Biochemist: The target is a NUMOD4 domain-containing protein from a Flavobacteriales bacterium.

Its sequence: MHDQQFPLYRCSANGLNWYRIASFAEFTEVQRVGNRYILHRIKAETYPEKVRIMELVGLEHGSSECSRMEYENALSKSA

The starting nanobody, numbered sequentially: QVQLQESGGGLVQAGGSLRLSCAASGNTISGLTMGWYRQAPGKEREFVAAIASTGYTIYADSVKGRFTISRDNAKNTVYLQMNSLKPEDTAVYYCASMSELYWGQGTQVTVSS

Computed backbone of the complex, before any changes:
């Protein structure tokens, strides 16, 4: 079993998504669509959602570590 | 470009075991989440198991406790150990990257009663 310290913060390669990963079962995403910032809360119930968390934790598909501050900044724009 | 080749399928009695292998060539898969899907005739393809680049694994409820996915990055290979096989496990098993950019040709598993 791979022990992991949560929460983790991730950013998409294209710079339009900010993630706070609470566990292998749950994350929040702020998504920029045009001038809007949209907050999604994901509790992973489907296999694609569970795989998405695994990939984000693993920095796959060009995702990168980003700071809590970067995430919180994006989140503030969704309100 | 990655080519995936499954092997290890065959005919086995219910309660038996098989180990499937998925050998990758053309590029490394060590940084990818890899997985197994299966498809029985007349049914939709279904998820079986996935293993992240970190080594974390998930399983479909129908196979949890019976199947084990693993990887050997030095051999650029993913494995599926299938124990306590049941007739309902009969299907063509496909190895794939979870981004679905790469798929194998499939290997037939037939579990007889």
């Amino acid at each position: 079993m791979h022990d992991q310290q949560f929460p983790l913060y991730r950013c998409s390669a294209n710079g339009l998504n900010w993630y706070r990963i609470a566990s292998f079962a749950e994350f929040t995403e702020v998504q920029r669509v045009g001038n809007r910032y949209i907050l999604h809360r994901i509790k992973a119930e489907t296999y694609p959602e569970k795989v998405r968390i695994m990939e984000l934790v693993g920095l796959e598909h060009g995702s990168s570590e980003c700071s809590r501050m970067e995430y919180e900044n994006a989140l503030s724009k969704s309100a | 470009q990655v080519q995936l080749q499954e092997s290890g399928g065959g005919l086995v009695q219910a309660g038996g075991s098989l180990r499937l292998s998925c050998a990758a060539s053309g590029n490394t898969i060590s940084g990818l989440t890899m997985g197994w899907y299966r498809q029985a005739p007349g049914k939709e393809r279904e998820f079986v198991a996935a293993i992240a680049s970190t080594g974390y694994t998930i399983y479909a409820d129908s196979v949890k406790g019976r199947f084990t996915i693993s990887r050997d990055n030095a051999k650029n290979t993913v494995y599926l150990q299938m124990n306590s096989l049941k007739p309902e496990d009969t299907a063509v098993y496909y190895c794939a990257s979870m981004s679905e950019l790469y798929w194998g040709q499939g290997t037939q598993v037939t579990v007889s009663s």

Structural biologist: All structures and binding outcomes here are computed predictions, not measurements.

Biochemist: The binder's Thr33 in CDR1 and Ser53 in CDR2 both hydrogen-bond to target Glu60. Tell me if T33N with S53H compromises binding.

Structural biologist: Yes, predicted binding is compromised, so the starting nanobody stays the working design. No reliable pose emerges; perhaps Glu60 needs a small hydroxyl-bearing partner.

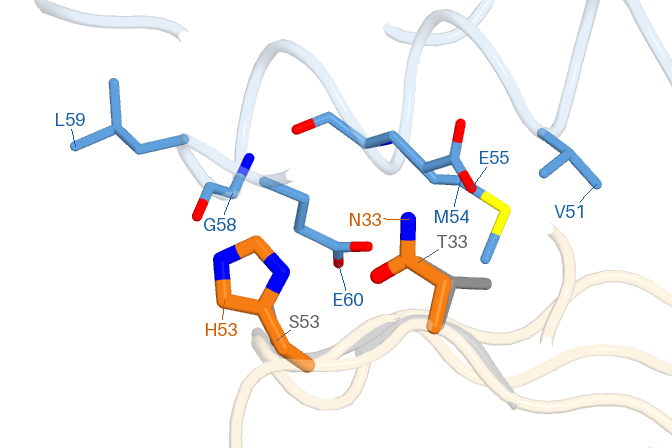
T33N and S53H on the earlier pose near target Glu60, with old side chains gray, new ones orange and target residues blue. In every panel, a dashed line is a polar contact in that particular model; some don't hold up in repeat predictions, and the text doesn't count them.

Biochemist: Binder Gly31 grazes target Glu60, and Tyr56 in CDR2 rests against target Phe24 and Met54. Is G31N with Y56F enhancing, neutral or detrimental?

Structural biologist: Detrimental in the prediction, with an uncertain pose. Losing either glycine's flexibility or tyrosine's hydroxyl could be responsible.

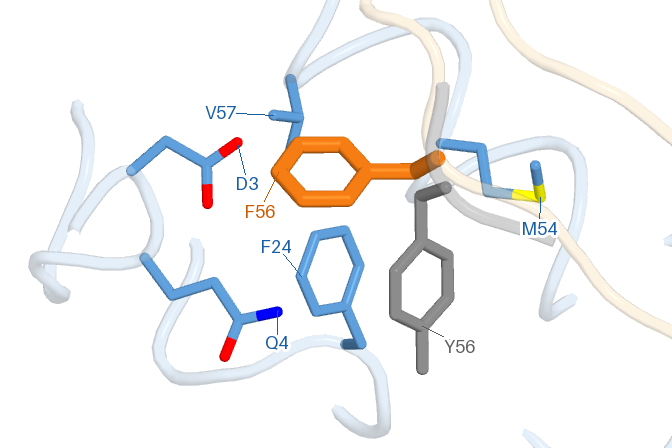
Y56F beside target Gln4, Phe24 and Met54.

Biochemist: Binder Ser53 bonds to target Glu60, while Met98 in CDR3 leans on target Val51. Does S53T with M98G weaken or strengthen the association?

Structural biologist: It greatly strengthens the modelled association, and this becomes the working design. Both new residues make only light contact, but binder Thr33 and Ala50 now meet target Met54. Removing methionine's bulk may let the binder settle closer, though neither mutation is tested alone.

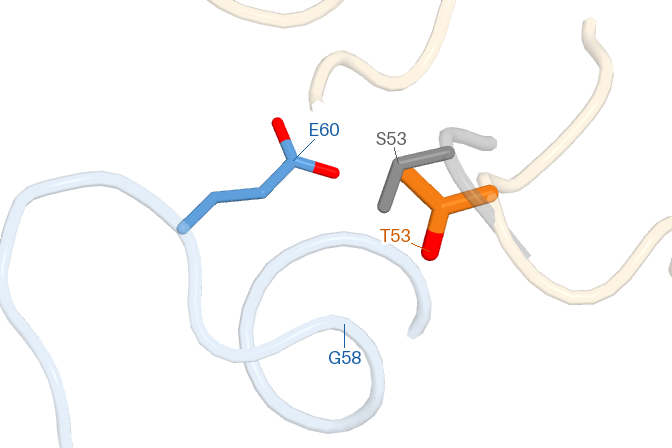
S53T beside target Gly58 and Glu60.

Biochemist: Binder Ile58 sits against target Lys50 and Met54, while Leu101 in CDR3 has no lasting contact. Should I prioritize I58L with L101R?

Structural biologist: Yes, predicted binding rises, and both carry forward. Leu58 keeps those partners and adds target Tyr47, which binder Ala60 now meets too. Arg101 finds no stable partner, so leucine's shape is the likelier explanation.

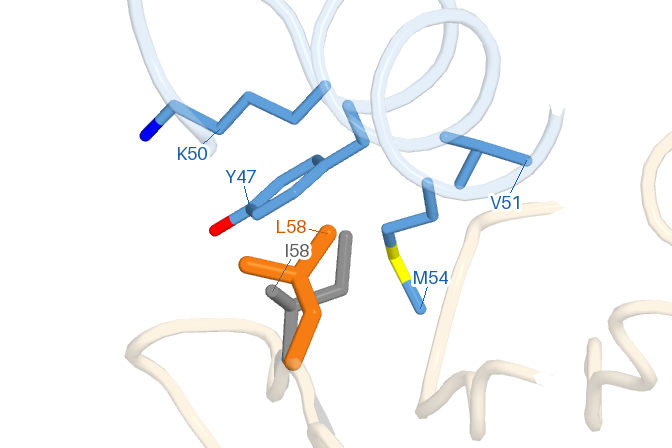
I58L among target Tyr47, Lys50 and Met54.

Biochemist: The backbone of binder Thr54 hydrogen-bonds to target His2, and binder Tyr59 brushes target Tyr47. Tell me if T54V with Y59P compromises binding.

Structural biologist: It doesn't; computed binding strengthens, and both join the working design. Val54 only skims target His2, Gln4, Phe24 and Val57, Pro59 still brushes Tyr47, and binder Leu58 loses its packing there. These contacts don't explain the gain.

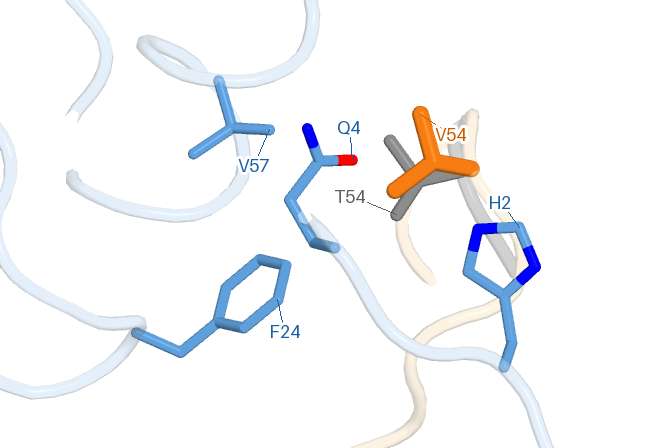
T54V near target His2, Gln4, Phe24 and Val57.

Biochemist: Binder Val54 has those light contacts, and Tyr56 covers target Phe24 and Met54. How would you classify V54D with Y56L?

Structural biologist: Strongly detrimental to predicted affinity. Asp54 hydrogen-bonds to target Gln4, while Leu56 meets target His2 and Phe24 but gives up Met54. Leucine may be too small to replace the ring.

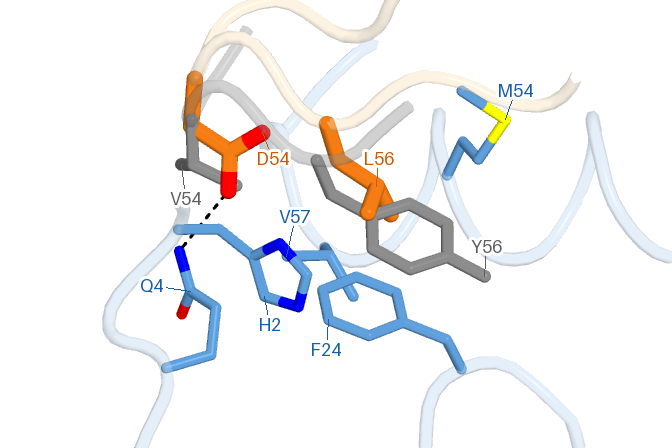
V54D and Y56L near target His2, Gln4, Phe24 and Met54.

Biochemist: Binder Leu32 grazes target Glu60, and Leu58 contacts target Lys50 and Met54. Does L32G with L58E weaken or strengthen the association?

Structural biologist: It weakens it in the model, although Glu58 keeps those contacts, adds target Tyr47 and forms a salt bridge with Lys50. Partly burying a charge may cost more than the bridge repays, or glycine may loosen CDR1.

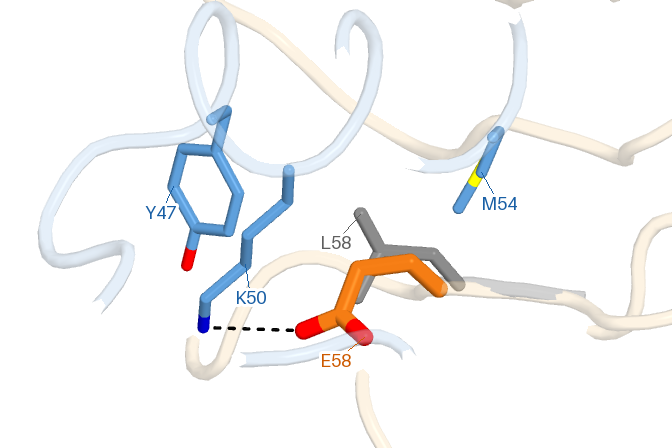
L58E beside target Tyr47, Lys50 and Met54.

Biochemist: Binder Gly31 lies at the edge of target Glu60, while Thr33 bonds to that glutamate and presses on target Met54. Should I prioritize G31D with T33S?

Structural biologist: No, expected binding falls sharply. Ser33 keeps the hydrogen bonds but loses Met54, suggesting that threonine's methyl group matters. Asp31 also brings a negative charge near Glu60.

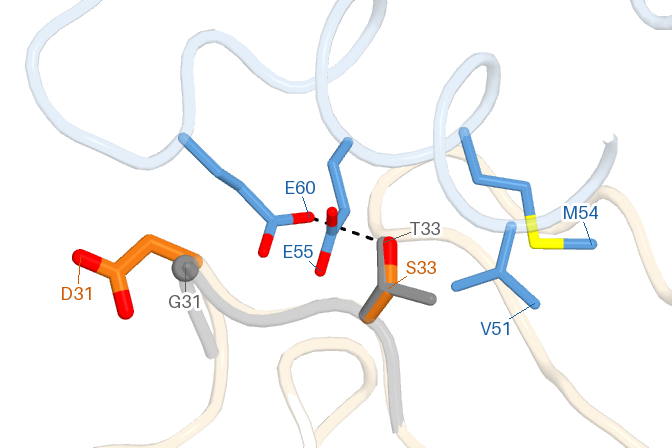
G31D and T33S near target Met54 and Glu60.

Biochemist: Binder Tyr56 spans target Phe24 and Met54, and Ser99 in CDR3 makes a backbone hydrogen bond to target Glu55. Does Y56K with S99R compromise binding?

Structural biologist: Yes, severely, in the prediction. The pose shifts, and Lys56 retains only Phe24. Arg99 adds a salt bridge to Glu55 and a hydrogen bond to target His61, but approaches target Arg52. Repulsion or lost packing may outweigh the new bonds.

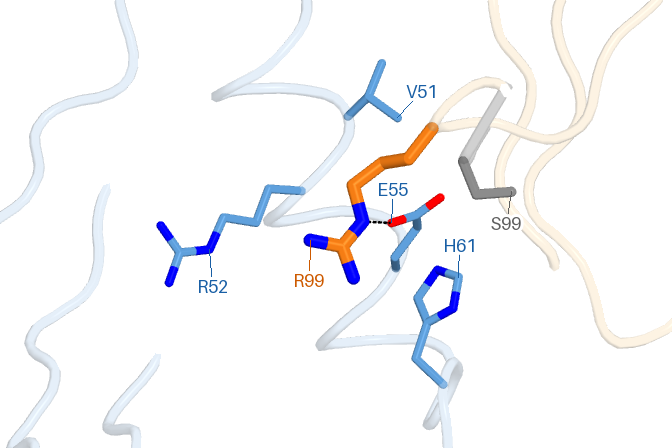
S99R among target Arg52, Glu55 and His61.

Biochemist: Binder Ile51 just reaches target Met54, and Gly98 skims target Val51 and Glu55. Is I51V with G98Y enhancing, neutral or detrimental?

Structural biologist: Very detrimental, as modelled. The binder's new Val51 keeps its faint contact, while Tyr98 lies against the target's Val51. The ring may hold the surfaces apart.

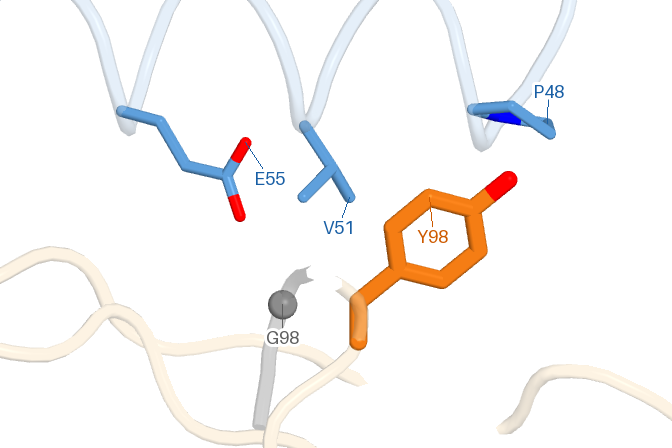
G98Y near target Pro48, Val51 and Glu55.

Biochemist: Binder Leu32 brushes target Glu60, which Thr33 holds through backbone and side chain. Does L32S with T33P weaken or strengthen the association?

Structural biologist: It greatly weakens the predicted association, leaving no dependable pose. Proline has neither a backbone NH nor a hydroxyl to offer Glu60, though losing leucine could also unsettle the loop.

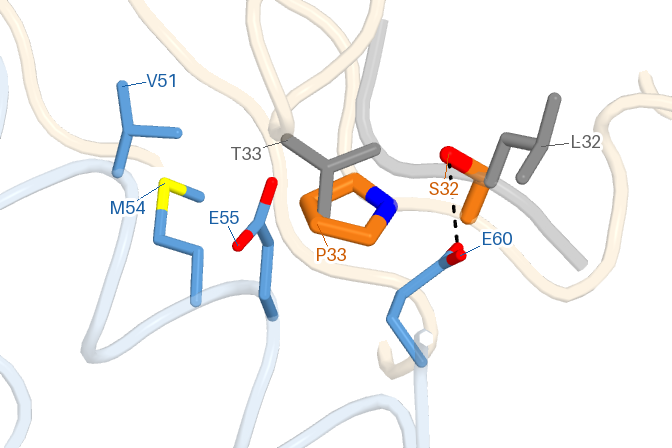
L32S and T33P near target Met54 and Glu60.

Biochemist: Binder Ala52 and Tyr56 both contact target Met54, the tyrosine also reaching Phe24. Should I prioritize the A52V, Y56D mutant?

Structural biologist: No, computed binding drops steeply. Val52 keeps Met54, but Asp56 hardly reaches it. The pose shifts: binder Thr33 and Ala50 leave Met54, and Thr33 loses its backbone bond to target Glu60. New bonds from Thr33 to target Glu55 and binder Thr53 to Glu60 apparently can't compensate.

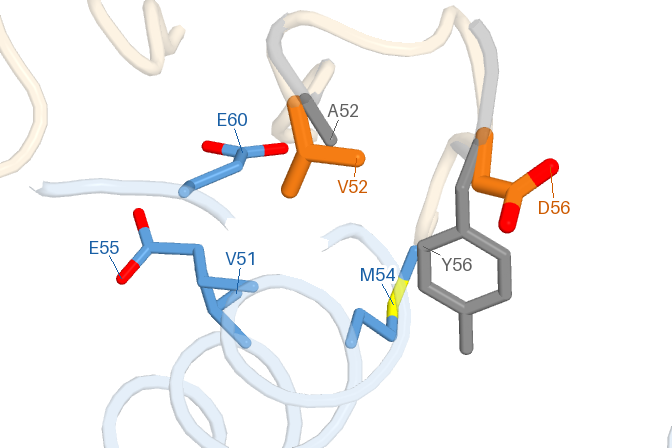
A52V and Y56D near target Met54, Glu55 and Glu60, with the old binder laid onto the new pose.

Biochemist: Binder Thr53 lightly touches target Gly58 and Glu60, and Tyr56 has its usual partners. Tell me if T53N with Y56W compromises binding.

Structural biologist: Yes, predicted binding suffers. Yet Asn53 hydrogen-bonds to the Gly58 backbone, and Trp56 keeps target Phe24 and Met54 while adding Met1. The contacts offer no clear reason for the loss.

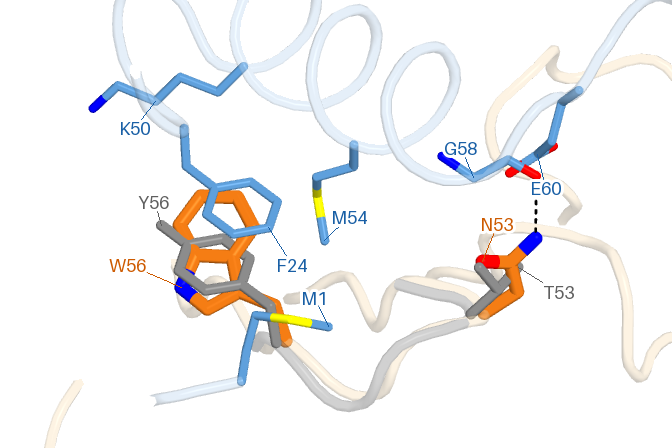
T53N and Y56W near target Met1, Phe24, Met54 and Gly58.

Biochemist: Binder Ala52 rests on target Met54, and Gly98 grazes target Val51 and Glu55. Classify A52P with G98M.

Structural biologist: Strongly detrimental by prediction, with no trustworthy pose. Proline may distort CDR2, and methionine restores the bulk removed earlier.

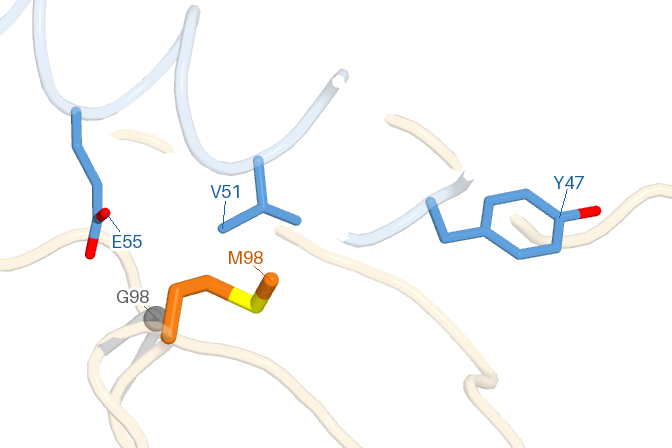
G98M on the earlier pose near target Tyr47, Val51 and Glu55.

Biochemist: Binder Val54 skims the patch around target Phe24, and Gly98 skims target Val51. Does V54S with G98M weaken or strengthen the association?

Structural biologist: It weakens the modelled association greatly. Ser54 grazes target Gly58 and Glu60, and Met98 leans on Val51 again. Binder Thr33 and Ala50 lose target Met54, and the hydrogen bonds to Glu60 rearrange. That reverses the packing gained earlier, suggesting that methionine acts as a wedge, though serine may contribute.

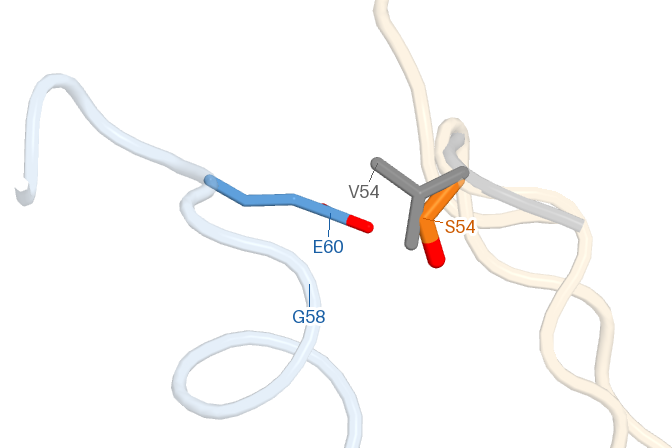
V54S near target Gly58 and Glu60, with the old binder laid onto the new pose.

Biochemist: Binder Thr33 engages target Met54 and Glu60, and Leu58 lies against target Lys50 and Met54. Should I prioritize T33N with L58K?

Structural biologist: No, expected binding falls a long way, and the pose is unresolved. Asparagine may fail at threonine's double role, and lysine would face the like charge of Lys50.

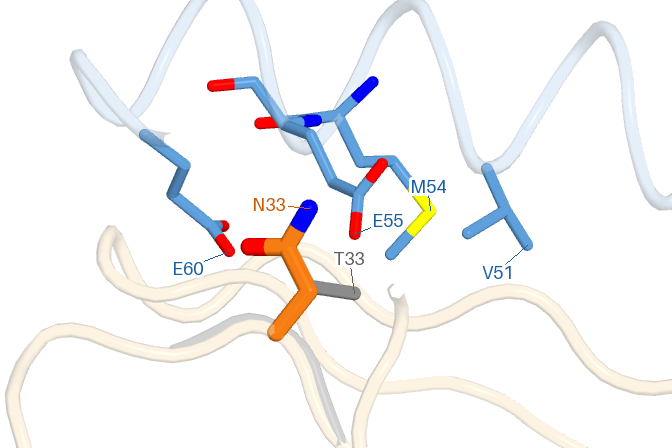
T33N on the earlier pose near target Met54 and Glu60.

Biochemist: Which design comes out best?

Structural biologist: The one carrying S53T, T54V, I58L, Y59P, M98G and L101R. It is predicted to bind far better than the start, with a confidently modelled interface.

Its sequence: QVQLQESGGGLVQAGGSLRLSCAASGNTISGLTMGWYRQAPGKEREFVAAIATVGYTLPADSVKGRFTISRDNAKNTVYLQMNSLKPEDTAVYYCASGSERYWGQGTQVTVSS

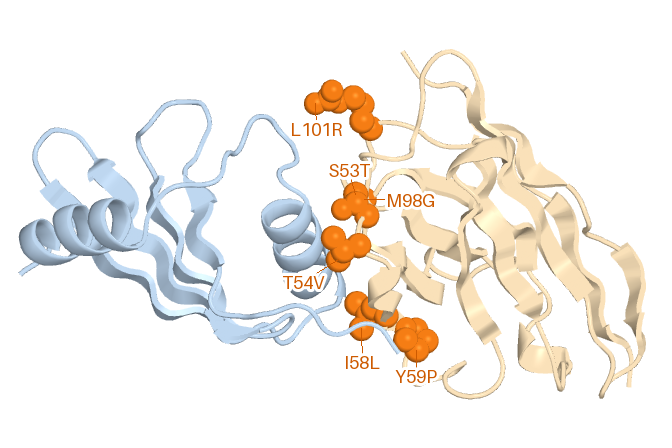
The final complex, with the target pale blue, the binder pale orange and the mutated side chains as orange spheres.

Biochemist: What does this target want from a binder?

Structural biologist: The predictions favor close, nonpolar packing around the target's helical Met54. The binder supplies small Ala50 and Ala52, Leu58, which also meets target Lys50, and Tyr56, which also covers target Phe24. Binder Thr33 combines that packing with hydrogen bonds to target Glu60. Framework residues Phe47, Ala60 and Asp61 hold target Tyr47, and the backbone of binder Ser99 bonds to target Glu55.

With the caution that every mutation comes paired, the predictions favor keeping glycine at binder position 98, threonine at 33 and tyrosine at 56. They disfavor bulk at 98, charge at 56 or 58, and proline at 33 or 52. Extra hydrogen bonds or salt bridges don't appear to repay lost packing on target Met54.